# A nanobody against a START-like domain

A tryptophan on one strand of the target lends its ring to several side chains of the starting nanobody, close to a helix bearing acidic and hydrophobic residues. The target is a START-like domain-containing protein from the Bacteroidota/Chlorobiota group.

Target sequence: MKTKFDIEYSITASPQLLYQYISTPSGLTEWFADDVNSRGEFFTFIWGDSEEKAKLVTKKSDEKVKFRWLDEDDAETEYFFELRIVLDELTKDVILLVTDFAEDDEIKDQTQLWDNQISDLKKILGSA

Starting nanobody: QVQLQESGGGLVQAGGSLRLSCAASGTISKKEALGWYRQAPGKQREWVAGIFYSGSAYYADFVKGRFTISRDNAKNTVFLQMNSLKPEDTAVYYCNRLGPGAGSLSNPWGKGTQVTVSS

The two are predicted to dock like this:
Amino acid sequence: MKTKFDIEYSITASPQLLYQYISTPSGLTEWFADDVNSRGEFFTFIWGDSEEKAKLVTKKSDEKVKFRWLDEDDAETEYFFELRIVLDELTKDVILLVTDFAEDDEIKDQTQLWDNQISDLKKILGSA
Amino acid sequence: QVQLQESGGGLVQAGGSLRLSCAASGTISKKEALGWYRQAPGKQREWVAGIFYSGSAYYADFVKGRFTISRDNAKNTVFLQMNSLKPEDTAVYYCNRLGPGAGSLSNPWGKGTQVTVSS
């Protein structure tokens, strides 16, 4: 059974710009996957020779997206990832909250992978 | 699907060294990592080390300093140099890819390569 976990990242960008990179096929292709295609709420994420299908189940402009993974029969699984943007009113920092699932002994690995991907996102946002 | 083939295991005396290889067939994304895992008899599989396409390496705390992970991107191959081996390093060693945000669909595990460290 996979365990839900959360990771928090400080982002130097407006919520509106960050939202474009987390909510659109073209934005996600810049940092998250090699290619992203969508038709309606159904997204296909491509990494090398691998293809992963998901359904966009929650979308709130400038705030969050949630993608629920589909199995080989295109049925919704219990697993998802969520990217949520929070403005810290005290510090004015923009925070990206990542929610994901992994086996208990793989959470550290998966966190390292997110750290690497978010590092790439930060570089893109810093050059925009 | 990417297929991964482990090799380089064997029997070695404590204090010895082995170099494991992992050859990948198919395309591994530059946004993914490759990693080494091991499973001793009767124990859960555990992560040992990982490496990004850039060559940036990351290690489990208990093996840091004795093992070095490296990769040859042109040959699509990852290596694990294991030095100062101990009997408790005896396990089947597997390589696999670590994909970002992949749900229930993970790359299948290979047969692995047996490492046996005698006292």

All structures and binding outcomes here are computed, and none comes from an experiment. Numbering is sequential along each chain, with no antibody scheme. Each variant is built on the reference, the best design so far.

## The strand tryptophan and the helix face

With E32M and G99W, interaction with the target is predicted to be essentially unaffected. In CDR1, Met32 rests on target Trp47 as glutamate did. In CDR3, Trp99 keeps the backbone hydrogen bond to target Gln110 and adds contact with Trp47, Ser50 and Glu52. Binder Lys31 loses its salt bridge to target Asp34, so gains and losses may cancel. The reference stays.

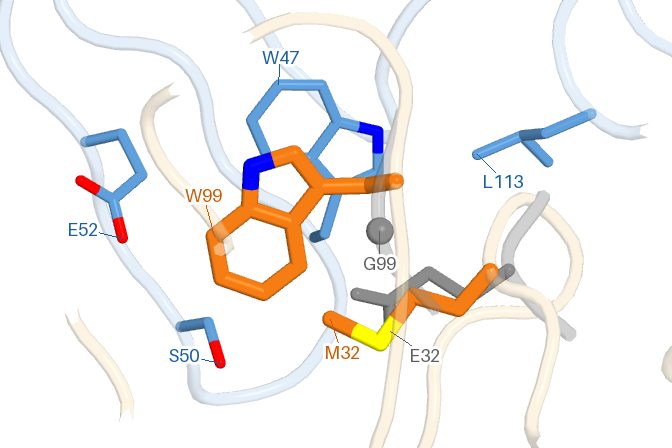
G99W and E32M near target Trp47, Ser50, Glu52 and Leu113, with old side chains gray, new ones orange and target residues blue. Dashes in these pictures mark polar contacts in a single prediction; some don't hold up in repeat predictions, and the text doesn't count them.

Benchmarked against the reference, F52W in CDR2 ranks lower for predicted binding. Both rings lie against target Gln112, Leu113 and Asn116, so the larger one finds no new partner. The contacts do not explain the decline, and Phe52 stays.

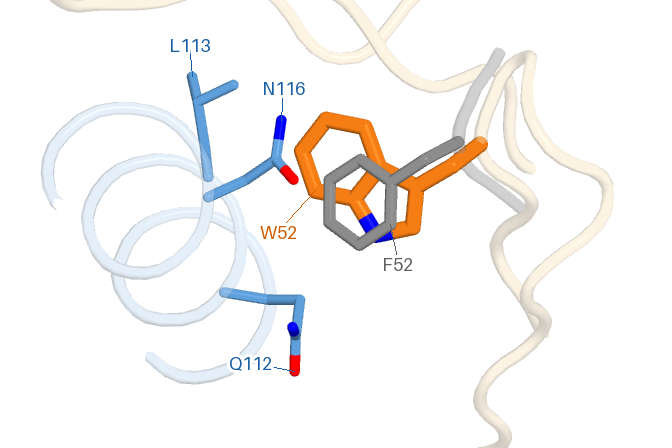
F52W beside target Gln112, Leu113 and Asn116.

## The polar edge of the sheet

The R97Y variant is predicted to be a much weaker binder. Arg97 in CDR3 donates a hydrogen bond to target Ser50, whereas the tyrosine variant has no reliable docked position. A long, flexible cation may suit this acidic neighbourhood better than a rigid ring. Arg97 is retained.

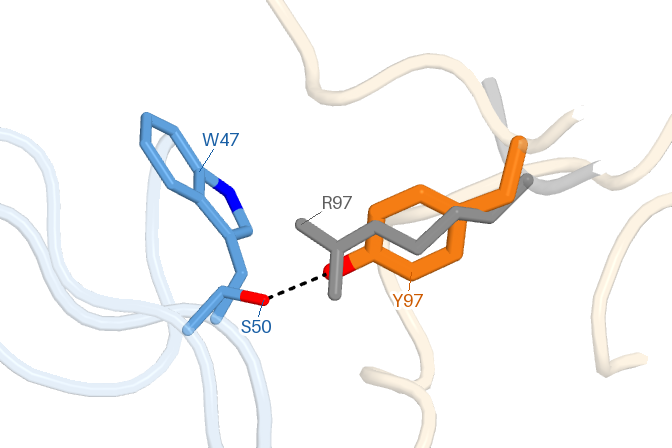
R97Y near target Trp47 and Ser50.

Together, S29D and L105I make the nanobody bind far worse in the model. Ser29 in CDR1 hydrogen-bonds to target Asp34 and touches Trp47, while Leu105 in CDR3 contacts target Glu72. The variant cannot be placed with confidence. An aspartate facing Asp34 could be repelled, but the two changes cannot be separated, and neither is kept.

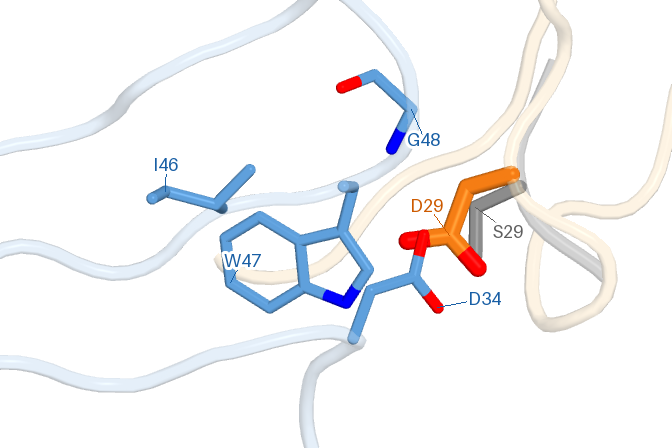
S29D near target Asp34, Ile46, Trp47 and Gly48, with the variant laid onto the earlier design's pose.

## The acidic helix and its surroundings

After L98R in CDR3, the nanobody likely binds much more tightly. Leucine lies against target Asp109 and Leu113. Arginine preserves those contacts and forms salt bridges with Glu106 and Asp109. Its hydrocarbon stem can stand in for leucine while its charged tip complements the acids, which plausibly explains the gain. This becomes the reference.

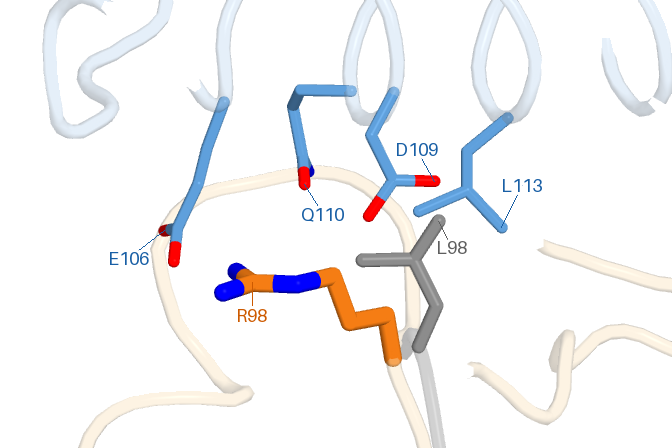
L98R among target Glu106, Asp109, Gln110 and Leu113.

After A33L in CDR1, the nanobody is expected to hold the target far more loosely than the reference does. Alanine touches target Leu113, and leucine also reaches Asp109. Binder Tyr58 loses its hydrogen bond to that aspartate, and binder Lys31 its bond to the target's Ala33 backbone. The added bulk may disturb neighbouring polar contacts. Alanine stays.

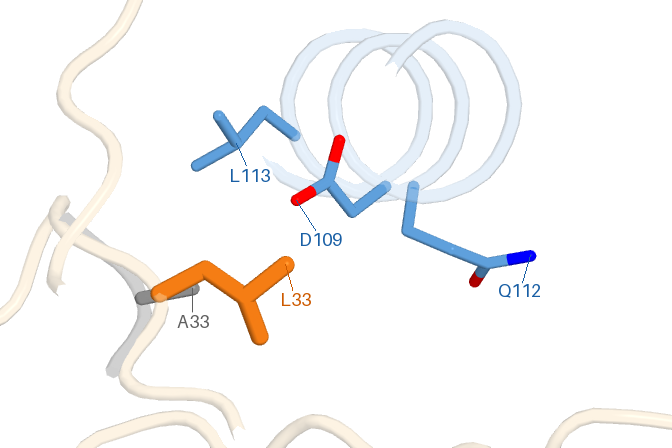
A33L beside target Asp109, Gln112 and Leu113.

With G101S in CDR3, predicted binding is about unchanged. Glycine bonds through its backbone to target Asp100 and Gln110. Serine hydrogen-bonds to Trp69 and Asp100 and sits against Trp69 and Phe81. A small polar group seems to fit, trading one arrangement for another of similar worth. The reference keeps glycine.

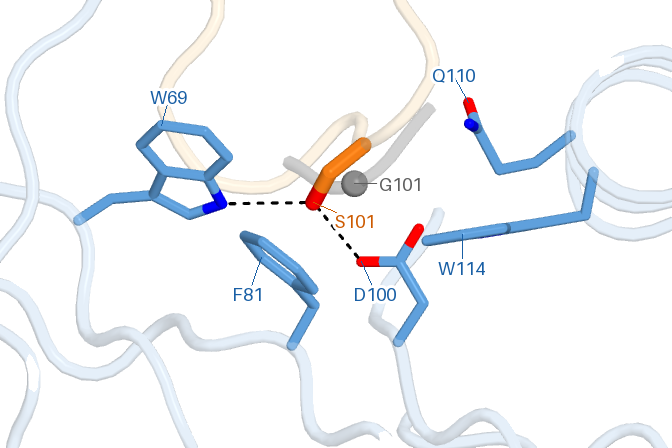
G101S among target Trp69, Phe81, Asp100, Gln110 and Trp114.

Against the reference, A33I ranks far lower for computed binding. Like leucine, isoleucine extends beyond target Leu113 to Asp109. This time binder Arg98 loses its salt bridge to Asp109, and binder Asp61 its bridge to target Lys108. Crowding at the helix is again a reasonable inference, and the change is dropped.

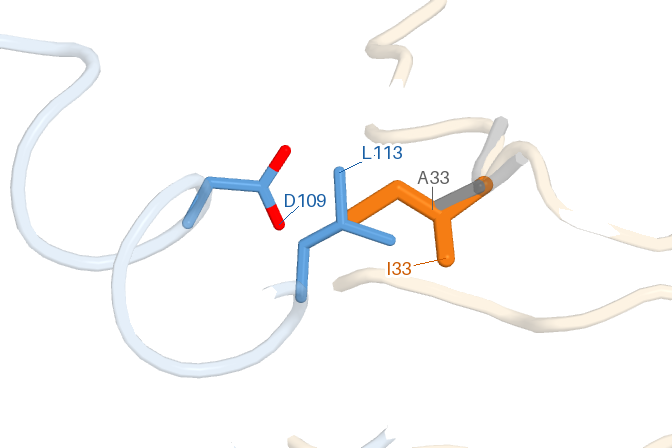
A33I beside target Asp109 and Leu113.

The Y58P variant is modelled as a much weaker binder. Tyr58 in CDR2 covers target Asp109 and Gln112 and hydrogen-bonds to the aspartate. Proline retains only the Gln112 contact. It has no hydrogen-bond donor and may also distort the nanobody's strand, so either effect could contribute. Tyr58 remains.

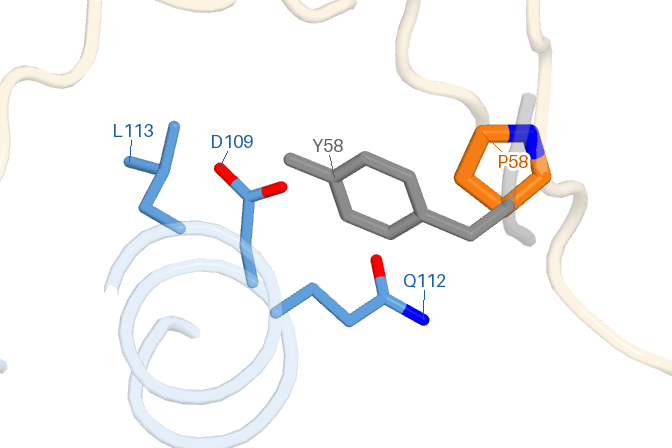
Y58P near target Asp109, Gln112 and Leu113.

## The groove between sheet and helix

E32Y makes the nanobody a better predicted binder. Tyrosine keeps glutamate's contact with target Trp47 and adds a hydrogen bond to Ser50. Framework Arg45 gains salt bridges to target Asp105 and Glu106, although some other polar contacts disappear. Methionine, in its paired variant, also removed the negative charge without a net gain, so the ring and hydroxyl may be what count. This is the new reference.

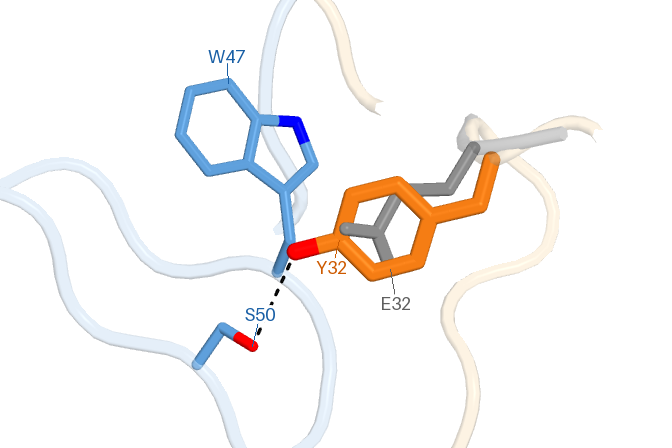
E32Y beside target Trp47 and Ser50.

When A33L is added to this reference, the nanobody likely binds much more loosely. Alanine only grazes target Leu113, whereas leucine presses on Asp109, and binder Tyr58 loses both its packing and its hydrogen bond there. The apparent gap beside alanine seems unable to take a larger hydrophobic group without displacing a partner of Asp109. Alanine stays.

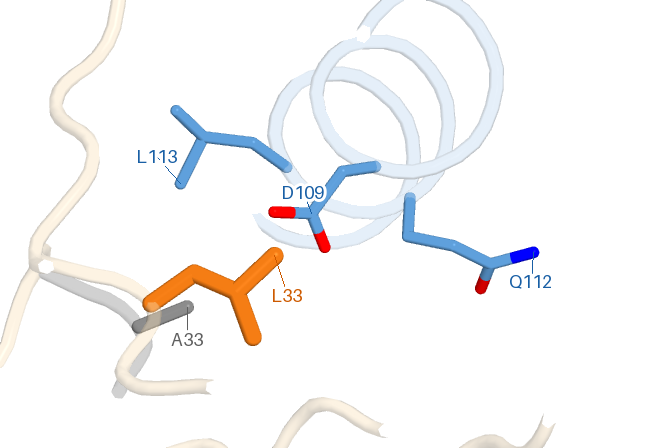
A33L in the Tyr32 background, near target Asp109, Gln112 and Leu113.

After R98Y and G99S, the modelled hold on the target is far looser. Tyr98 touches only target Asp109, giving up arginine's salt bridges to Glu106 and Asp109 and its contact with Gln110. Ser99 keeps the backbone bond to Gln110 and reaches target Trp47. Losing the charge is a plausible cause, though serine's share is unknown. Neither change is carried forward.

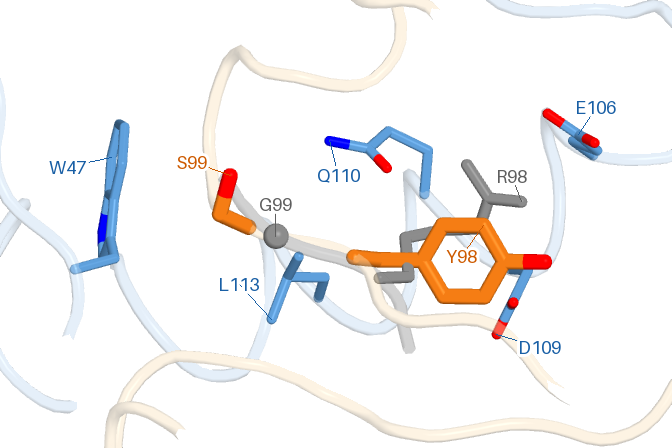
R98Y and G99S among target Trp47, Glu106, Asp109, Gln110 and Leu113.

With G99A and S104G, both in CDR3, interaction with the target is predicted to be favoured. Ala99 adds a methyl group against target Trp47 and preserves the bond to Gln110. Position 104 stays peripheral: serine brushes target Lys2 and Trp69, and glycine brushes Lys2, Tyr79, Asp100 and Phe101. Binder Tyr32 also gains a hydrogen bond to the target's Trp47 backbone. Closer packing or a freer loop could help, but neither change is tested alone. Both enter the reference.

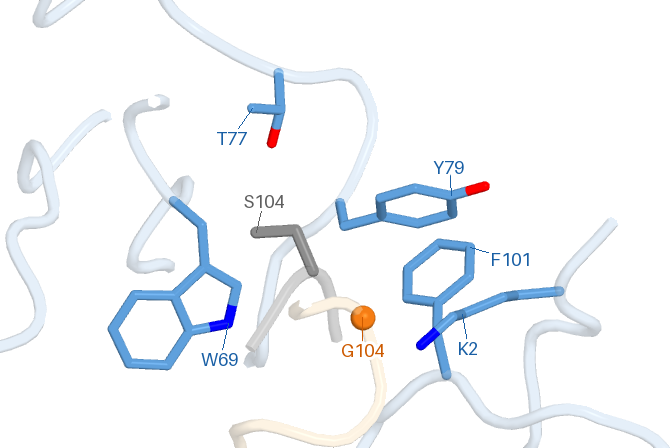
S104G near target Lys2, Trp69, Thr77, Tyr79 and Phe101.

## The aromatic pocket and its rim

Compared with the reference, the variant carrying K31L and G101K ranks far lower for predicted binding. Lys31 in CDR1 lies along target Trp31, Phe32 and Ala33, bonds to the Ala33 backbone and pairs with Asp34. Leucine touches Ala33, Asp34 and Trp47 but cannot make those polar links. Lys101 gains a salt bridge to target Glu52 while losing glycine's backbone bonds to Trp69 and Asp100. Either loss could matter, and the reference stands.

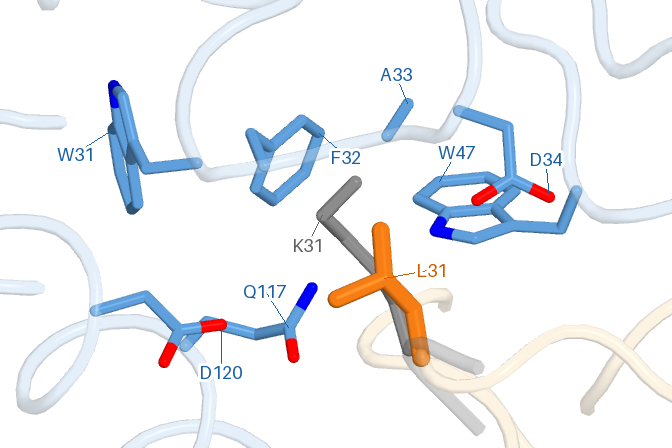
K31L among target Trp31, Phe32, Ala33, Asp34, Trp47, Gln117 and Asp120.

The P100I variant is computed to be a weaker binder. Pro100 in CDR3 nestles among target Phe32, Trp47, Leu113, Trp114 and Gln117. Isoleucine occupies much the same pocket but exchanges Trp47 for Trp31, and binder Gly103 loses its backbone bond to target Asp100. Proline probably shapes the loop as well as filling the space, and it is retained.

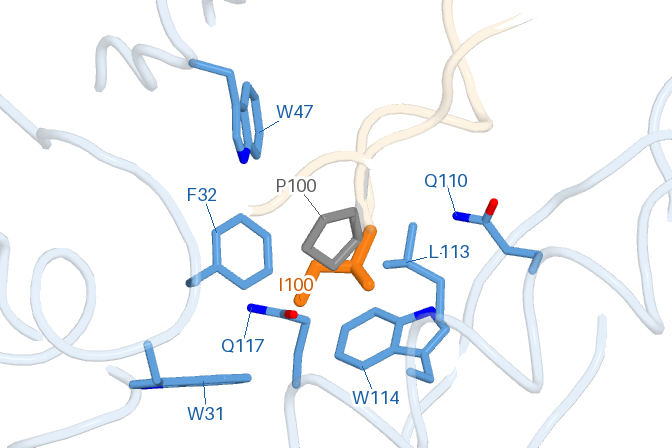
P100I among target Trp31, Phe32, Trp47, Gln110, Leu113, Trp114 and Gln117.

G101L and S106G together make the nanobody bind far worse in the prediction. Leu101 meets target Phe32 and Trp114, replacing glycine's backbone bonds to Trp69 and Asp100. CDR3 position 106 goes from a faint contact with target Lys2 to no persistent contact. As with lysine, a large residue at 101 may rearrange the loop, although both appear only in paired variants. Neither change is kept.

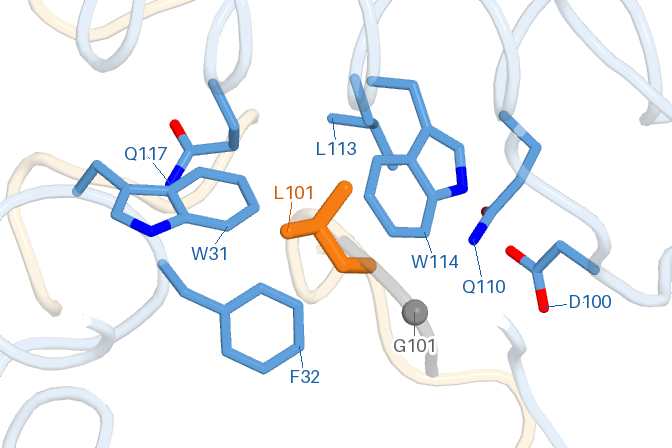
G101L among target Trp31, Phe32, Asp100, Gln110, Leu113, Trp114 and Gln117.

## What this target wants from a binder

The best design carries E32Y, L98R, G99A and S104G. It has a confidently modelled interface and is predicted to bind far better than the starting nanobody.

Final nanobody: QVQLQESGGGLVQAGGSLRLSCAASGTISKKYALGWYRQAPGKQREWVAGIFYSGSAYYADFVKGRFTISRDNAKNTVFLQMNSLKPEDTAVYYCNRRAPGAGGLSNPWGKGTQVTVSS

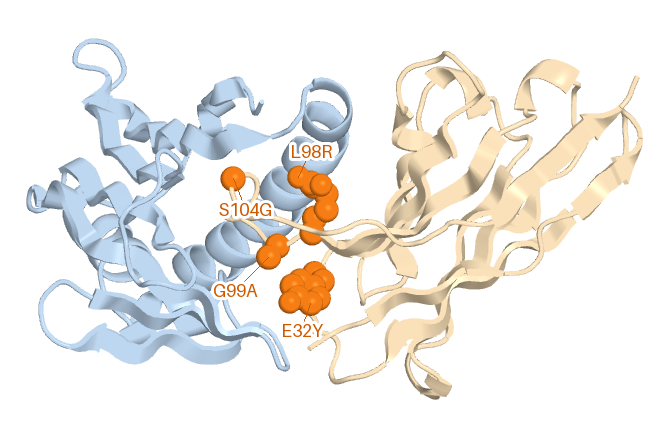
The final complex, with the target pale blue, the binder pale orange and side chains that differ from the start as orange spheres.

The predictions favour positive charge and hydrogen-bond donors facing the target's acidic helix. Binder Arg98 pairs with Glu106, Arg45 with Asp105 and Glu106, and Tyr37 and Tyr58 bond to Asp109. Farther along, binder Phe52 covers Gln112, Leu113 and Asn116.

Around target Trp47, they favour a tyrosine at binder position 32 that also reaches Ser50, and a proline at 100 in the aromatic pocket. Ala99 and Gly104 are supported as a pair. Binder Ser29 and Lys31 supply polar partners for target Asp34, Arg97 is worth keeping, and position 101 accepts glycine or serine.

The predictions argue against bulkier hydrophobic residues at binder position 33, tryptophan at 52, proline at 58, tyrosine at 97 and isoleucine at 100. Less certainly, because the evidence comes from paired changes, they discourage an acid at 29, loss of the positive charge at 31 or 98, and large side chains at 101.